Mutating a nanobody against a DUF1566 protein

The target is a DUF1566 domain-containing protein from Celeribacter baekdonensis: MTDQTSGLVWQRCAVGMEWAANESRCIGEPEGLDLNAAHDAAANAAGGWRVPTGAELETLLFDTCEGPKIDSTAFPNISSSDFGDGANFWTSTEAMPGMFYYFEFMHGYVDMHSPGFTLSALLVRDQ

The starting nanobody, numbered sequentially along its chain like the target, is: EVQLQESGGGLVQAGGSLRLSCAASGRTSGIYEMGWFRQAPGKEREFVAEIDLDDGRTYYADSVKGRFTISRDNAKNTVYLQMNSLKPEDTAVYYCAAADRYGHRFGYWGQGTQVTVSS

Here is the predicted structure of the unmutated complex.
């Protein structure tokens, strides 16, 4: 999925899910990944995929009145279909040594965690 | 509204051990995670270890894995950092921090306790 404004290419589904073209949505469940596993998943997904920086992931924020703060047309179910607590996605941006930023899309804010914690990952690449 | 008090710091020879304690007081009902960070002179504060107070899961910086152990005593609202096989590079002020469910992560910090490891 290409964002023409940024020139970045995004996977439409969190790691662990697959795009189902006949349903126009992601199927399966997001894989819980620590940050190293998220980087490994990107490396194993041929095509130059990587964990996004915080600045890159921030470009996906979408001010909605209800539901997750992400464009649901482009990302119809970026995480589990419930979008309950914990729509949390790693970035590669270090907040301090040993702590990395992650985005919480349910409320549209950023926080930080140690890289051994398990979160979801959405992969990005350059065009 | 949450106070954190560290104790147990001191001077120790390389290869030695210390145990740090952090007692939480005040409005602790929202605290779900506690952790240890450290700051050596001239360096940024860095993550050391953290523990989830609900399920007990622990996480460690690579530099301390296998040497440091974080643990908890929920009845005392206290977490501990057992530091074994200490090295001179472990010398730092060690800070306890707590995460609140209703605020930003690690919004509460203690005053710090000095750990000095001599060669």
């Amino acid at each position: 999925m290409t964002d023409q404004t940024s020139g970045l290419v995004w996977q439409r589904c969190a790691v662990g899910m697959e795009w189902a073209a006949n349903e126009s949505r992601c199927i399966g469940e997001p894989e819980g990944l620590d940050l190293n596993a998220a980087h490994d998943a990107a490396a194993n997904a041929a095509g130059g995929w990587r964990v996004p920086t915080g600045a890159e992931l921030e470009t996906l924020l979408f001010d909605t009145c209800e539901g997750p703060k992400i464009d649901s047309t482009a990302f119809p179910n970026i995480s589990s279909s419930d979008f309950g607590d914990g729509a949390n996605f790693w970035t590669s941006t270090e907040a301090m040594p040993g702590m990395f930023y992650y985005f919480e899309f349910m409320h549209g804010y950023v926080d930080m965690h140690s890289p051994g914690f398990t979160l979801s990952a959405l992969l990005v690449r350059d065009q | 509204e949450v106070q954190l008090q560290e104790s147990g710091g001191g001077l120790v020879q390389a290869g030695g051990s210390l145990r740090l304690s952090c007692a939480a007081s005040g409005r602790t009902s929202g605290i779900y995670e506690m952790g240890w960070f450290r700051q050596a002179p001239g360096k940024e504060r860095e993550f050391v270890a953290e523990i989830d107070l609900d399920d007990g899961r622990t996480y460690y910086a690579d530099s301390v894995k296998g040497r440091f152990t974080i643990s908890r005593d929920n009845a005392k609202n206290t977490v501990y950092l057992q530091m074994n096989s200490l090295k001179p590079e472990d010398t730092a002020v060690y800070y306890c921090a707590a995460a609140d469910r209703y605020g930003h992560r690690f919004g509460y910090w203690g005053q710090g306790t000095q750990v000095t490891v001599s060669s």

All structures and binding effects here are computed predictions, not measurements.

Q: What would you expect from applying R57T and Y59P to the binder's CDR2?

A: Expect weaker predicted binding. Binder R57 has no lasting contact, but Y59 rests against the target's G116 and F117 loop. The mutant cannot be placed reliably, so its contacts are unknown. Proline removes the aromatic ring and constrains the backbone, either of which might matter. The starting design remains the incumbent, the best so far.

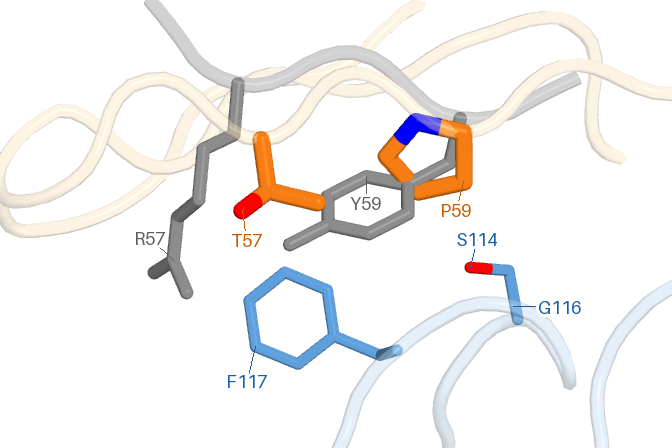
R57T and Y59P near target S114, G116 and F117, with old side chains gray, new ones orange and target residues blue. In every panel, a dashed line is a polar contact in that particular model; the text goes by what most predictions agree on, which may be fewer bonds.

Q: Does binding get worse or better with E33D in CDR1 and R57W in CDR2?

A: Much better, by prediction. Where arginine made no stable contact, W57 lies against target H113, G116 and F117, a surface that plausibly suits a broad ring. Binder Y59 trades target F117 for S114 and P115, and E50 loses its hydrogen bond to H113. Position 33 gives up a marginal contact with H113. Tryptophan is the likelier contributor, though it is not tested alone. Both mutations enter the incumbent.

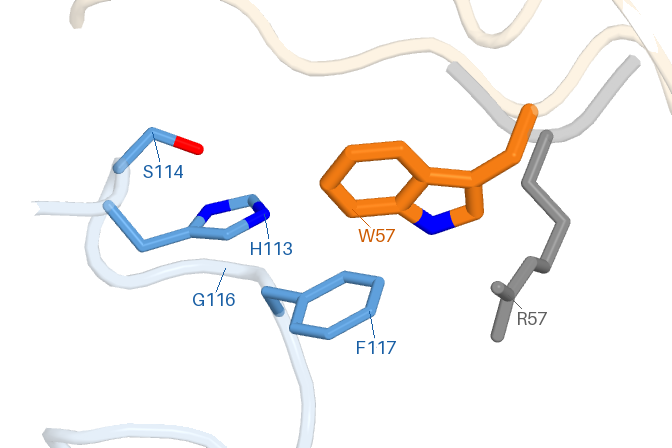
R57W beside target H113, S114, G116 and F117.

Q: Is the mutant with G30S in CDR1 and A99E in CDR3 a stronger or weaker binder than the incumbent?

A: A weaker one in the model. Position 30 makes no steady contact either way. Binder E99 gains a hydrogen bond to target H113, but W57 and R105 both lose their contacts with that histidine. The new bond may displace more useful interactions. Neither mutation is kept.

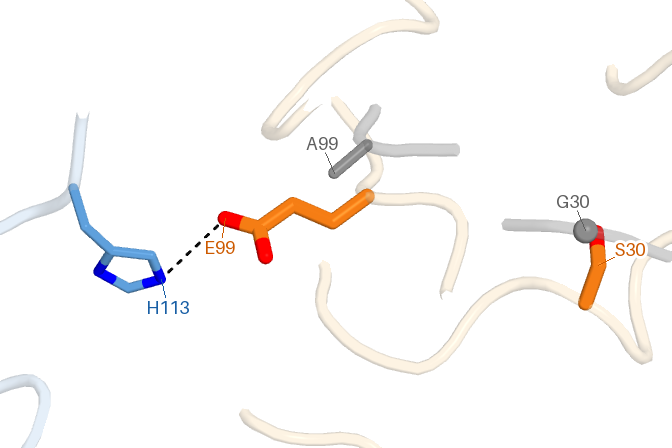
A99E and G30S, with target H113.

Q: Does W57T with R105V in CDR3 help or hurt?

A: It is predicted to hurt. Binder T57 loses the tryptophan's contacts. R105 had packed against target D111 and H113 and hydrogen-bonded along the D111 to H113 strand, whereas V105 makes only a backbone bond to V110. The binder shifts, and its Y32 and D33 reach target H113, apparently without making up the loss. The incumbent stays.

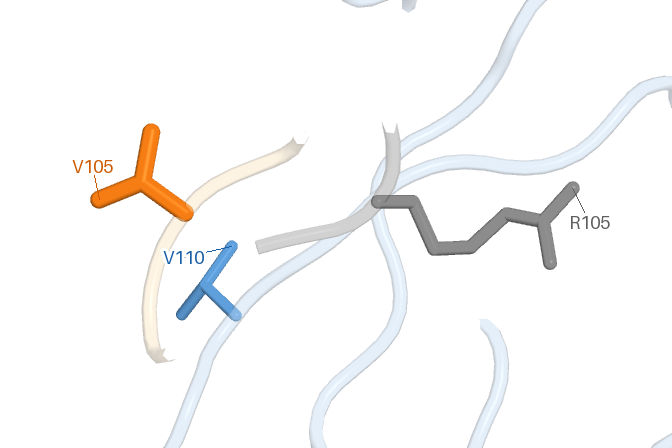
R105V near target V110, with the old binder laid onto the new pose.

Q: Would E50D and Y59D, both in CDR2, compromise the binder's hold?

A: Unlikely; the predicted hold stays about the same. Binder D50 preserves the hydrogen bond to target S114. D59 loses the ring's contact with P115, but still touches S114 and G116 and hydrogen-bonds to both, the latter through its backbone. Polar bonds may be replacing aromatic packing. With no gain, the incumbent stays.

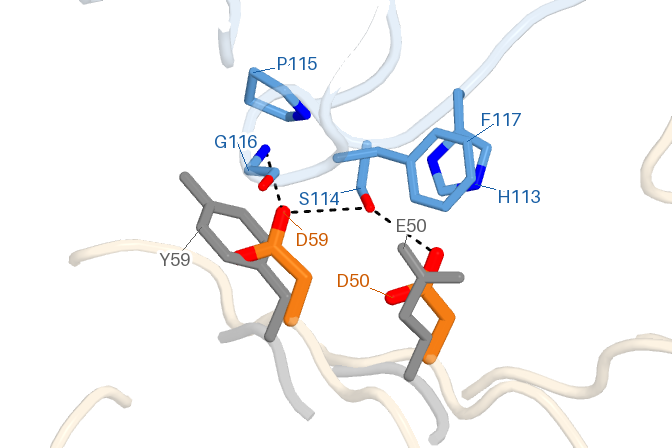
Y59D and E50D beside target residues H113 through F117.

Q: Is the version with W57V and, in CDR3, H104R a better binder than the incumbent?

A: No, it is predicted to be far poorer. Binder V57 loses the contacts with target H113, G116 and F117, while Y59 slips from S114 and P115 back to F117. Position 104 only grazes the target as either residue, so the missing tryptophan is the likelier cause. Both mutations are dropped.

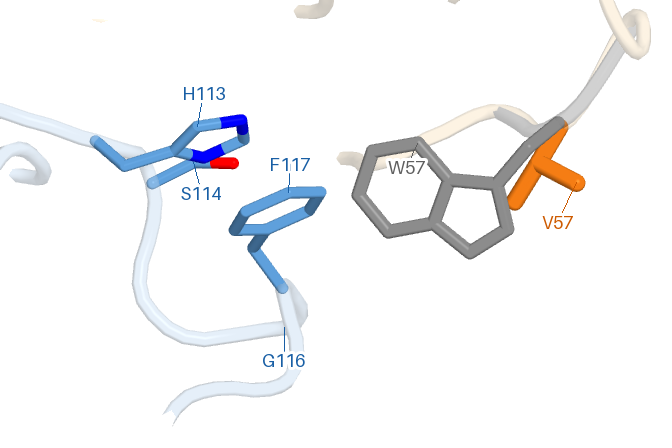
W57V near target H113, S114, G116 and F117.

Q: What would you expect from Y59T with R105Q?

A: Expect much weaker predicted binding. These replace the binder's ring against target S114 to G116 and its arginine along D111 to H113. No dependable bound arrangement emerges, so contacts cannot apportion the blame. The incumbent stands.

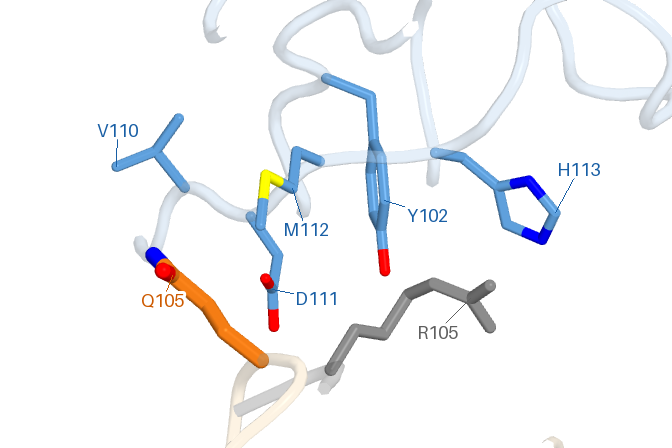
R105Q near target Y102 and V110 through H113, with the mutant laid onto the earlier design's pose.

Q: Does binding get worse or better with G103F and R105N in CDR3?

A: Worse, the model suggests. Binder G103 only brushed target D111; F103 meets Y109 and bonds through its backbone to Y102. However, the shorter N105 holds only D111, giving up M112 and H113, and binder W57 also leaves H113. The added ring seems not to compensate, and neither mutation is kept.

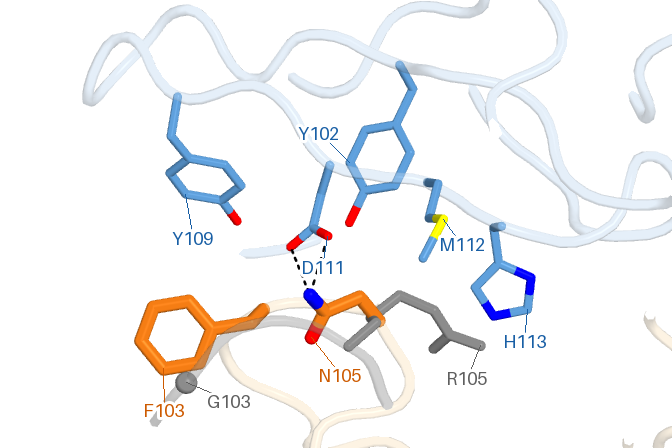
R105N and G103F with target Y102, Y109, D111, M112 and H113.

Q: Is the mutant with G30S and M34I in CDR1 a stronger or weaker binder than the incumbent?

A: A stronger one, as computed. Neither position makes steady contact before or after, and binder framework residue F37 loses target M99, so the contacts do not explain the gain. An effect on CDR1's shape is conceivable. Both mutations are carried into the new incumbent.

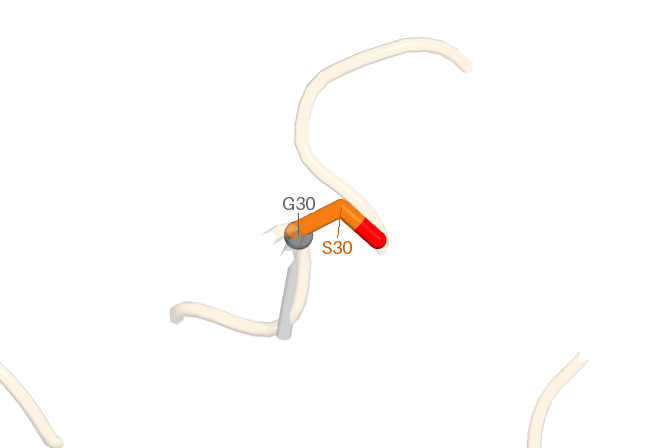
G30S, with no target residue close enough to be drawn.

Q: Does E50I with R105A help or hurt?

A: It hurts predicted binding badly. Isoleucine cannot make binder E50's side-chain hydrogen bond to target S114. A105 retains the backbone bond and packing with D111, but loses the arginine's contacts with Y102, M112 and H113. Binder D33 picks up H113 as W57 loses it. Either mutation could be costly, and the incumbent stays.

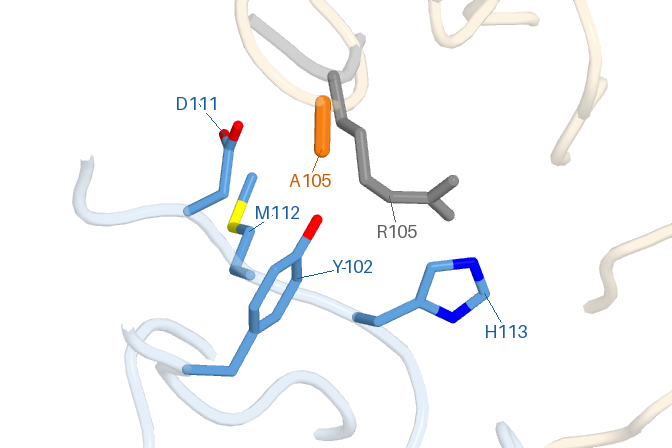
R105A beside target Y102, D111, M112 and H113.

Q: Would E50D with W57F compromise the binder's hold?

A: Yes, the modelled hold weakens greatly. Binder D50 still bonds to target S114, but F57 merely skims G116 where tryptophan spanned H113, G116 and F117. In CDR3, H104 loses the hydrogen bond it makes to target D111 in the incumbent, and R105 its bond to M112. Since E50D was tolerated alongside Y59D, the smaller ring is the main suspect. Neither mutation is adopted.

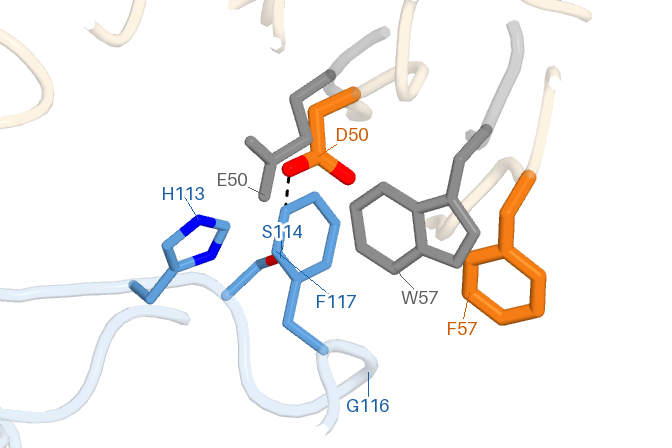
W57F and E50D with target H113, S114, G116 and F117.

Q: Is the W57V and Y59G version a better binder than the incumbent?

A: No, it is far poorer by prediction. The binder loses both rings that cover target H113 through F117, and the model finds no convincing placement. Small side chains probably leave too little surface against this loop. The incumbent is unchanged.

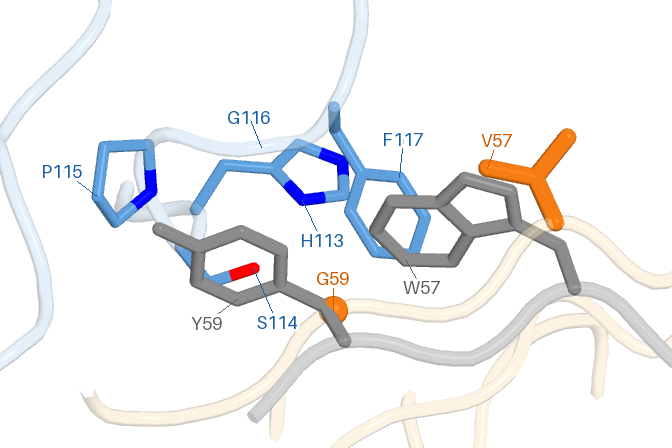
W57V and Y59G near target residues H113 through F117.

Q: What would you expect from E50D with R105V?

A: Expect weaker binding in the prediction. Binder D50 keeps its bond to target S114. V105 still contacts Y102, D111 and H113 and keeps the backbone bond to D111, but lacks arginine's hydrogen bonds to M112 and H113. Binder W57 also loses H113, and Y59 loses S114. Packing alone seems insufficient at 105, and the incumbent stays.

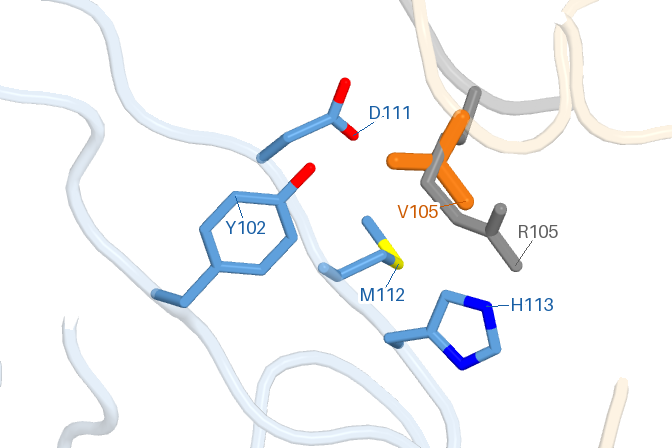
R105V beside target Y102, D111, M112 and H113.

Q: Does binding get worse or better with W57L and Y59N?

A: Much worse, according to the model. Binder L57 only grazes target F117, suggesting that a greasy side chain cannot stand in for tryptophan's broad face. N59 gives up P115 but hydrogen-bonds to S114 and touches G116 and F117. It resembles the tolerated aspartate, which points suspicion toward position 57. Both mutations are discarded.

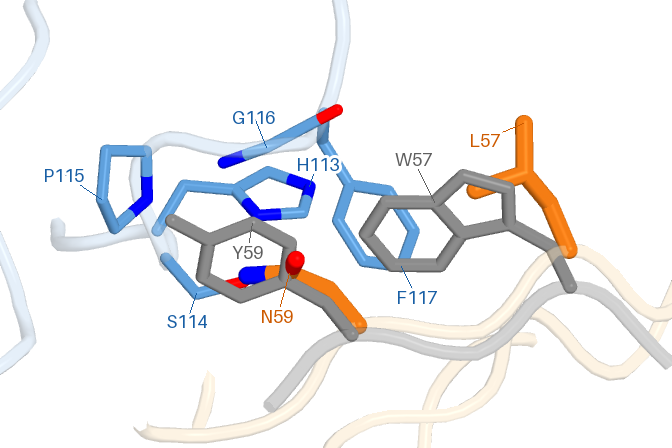
Y59N and W57L with target residues H113 through F117.

Q: Is the E50D and G103L mutant a stronger or weaker binder than the incumbent?

A: A far weaker one, as predicted, with no trustworthy pose to inspect. Binder E50 had bonded to target S114, and G103 lay at the edge of D111. Leucine might disturb a CDR3 conformation that glycine permits, but that is conjecture. The incumbent remains.

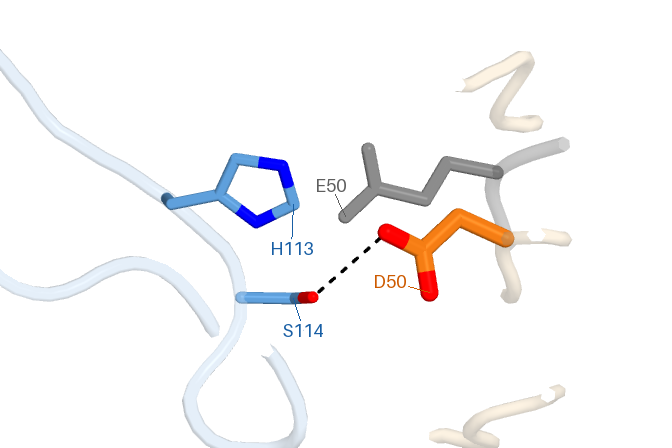
E50D near target H113 and S114.

Q: Does Y59F with R105T help or hurt?

A: It hurts, in the calculation. Binder F59 keeps tyrosine's contacts with target S114, P115 and G116, so the hydroxyl looks dispensable. T105 hydrogen-bonds to Y102 and keeps the backbone bond to D111, but loses the bonds to M112 and H113, while binder W57 again leaves H113. The arginine is probably what is missed. Neither mutation is kept.

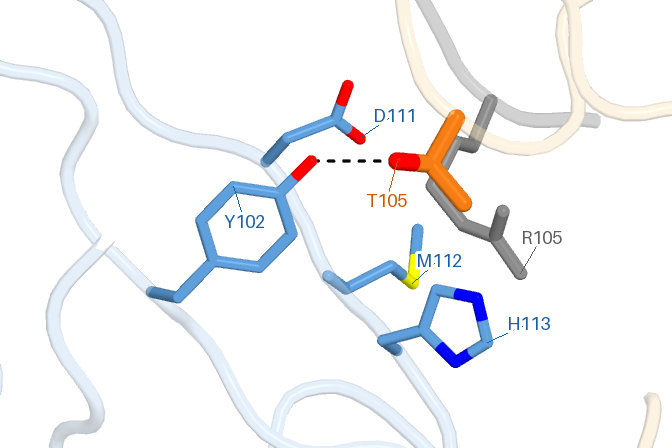
R105T beside target Y102, D111, M112 and H113.

Q: Would H104R with R105Y compromise the binder's hold?

A: Yes, the predicted hold is far weaker. Binder R104 touches target D111 but loses histidine's hydrogen bond to it. Y105 reaches M99 and keeps bonds to D111 and H113, yet loses Y102 and M112, and binder W57 loses H113. A large polar ring apparently cannot reproduce arginine's fit, though position 104 may share the blame. The incumbent stays.

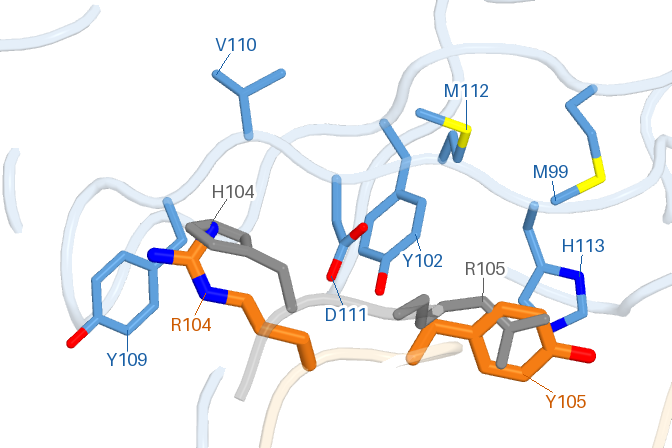
R105Y and H104R with target M99, Y102 and Y109 through H113.

The best design carries G30S, E33D, M34I and R57W. It is predicted to bind far better than the start, with moderate confidence in its interface: EVQLQESGGGLVQAGGSLRLSCAASGRTSSIYDIGWFRQAPGKEREFVAEIDLDDGWTYYADSVKGRFTISRDNAKNTVYLQMNSLKPEDTAVYYCAAADRYGHRFGYWGQGTQVTVSS

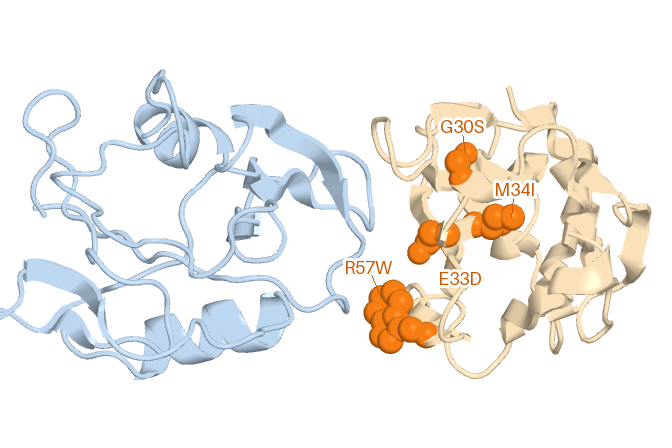
The whole final complex, with the target pale blue, the binder pale orange and side chains that differ from the start as orange spheres.

The predictions favor a binder that holds target H113 and its neighbors with W57 and R105 together. Position 57 appears to need tryptophan's broad ring across H113, G116 and F117. Position 105 favors arginine, long enough to pack along the strand and hydrogen-bond to M112 and H113. Every mutant replacing either residue fares worse, although each carries a second mutation.

Around them, the predictions favor an acidic binder residue at 50 for target S114, and tyrosine at 59, where aspartate is tolerated alongside D50. They also favor keeping binder G103, H104 beside target D111, and S30 with I34, whose joint benefit is unexplained. Binder F37, E44, E46, F47 and F106 cover the target's M96 to M99 loop, but their preferences are untested. Avoid shrinking position 57, adding bulk at 103, or gaining a new bond to target H113 at the expense of the tryptophan and arginine contacts.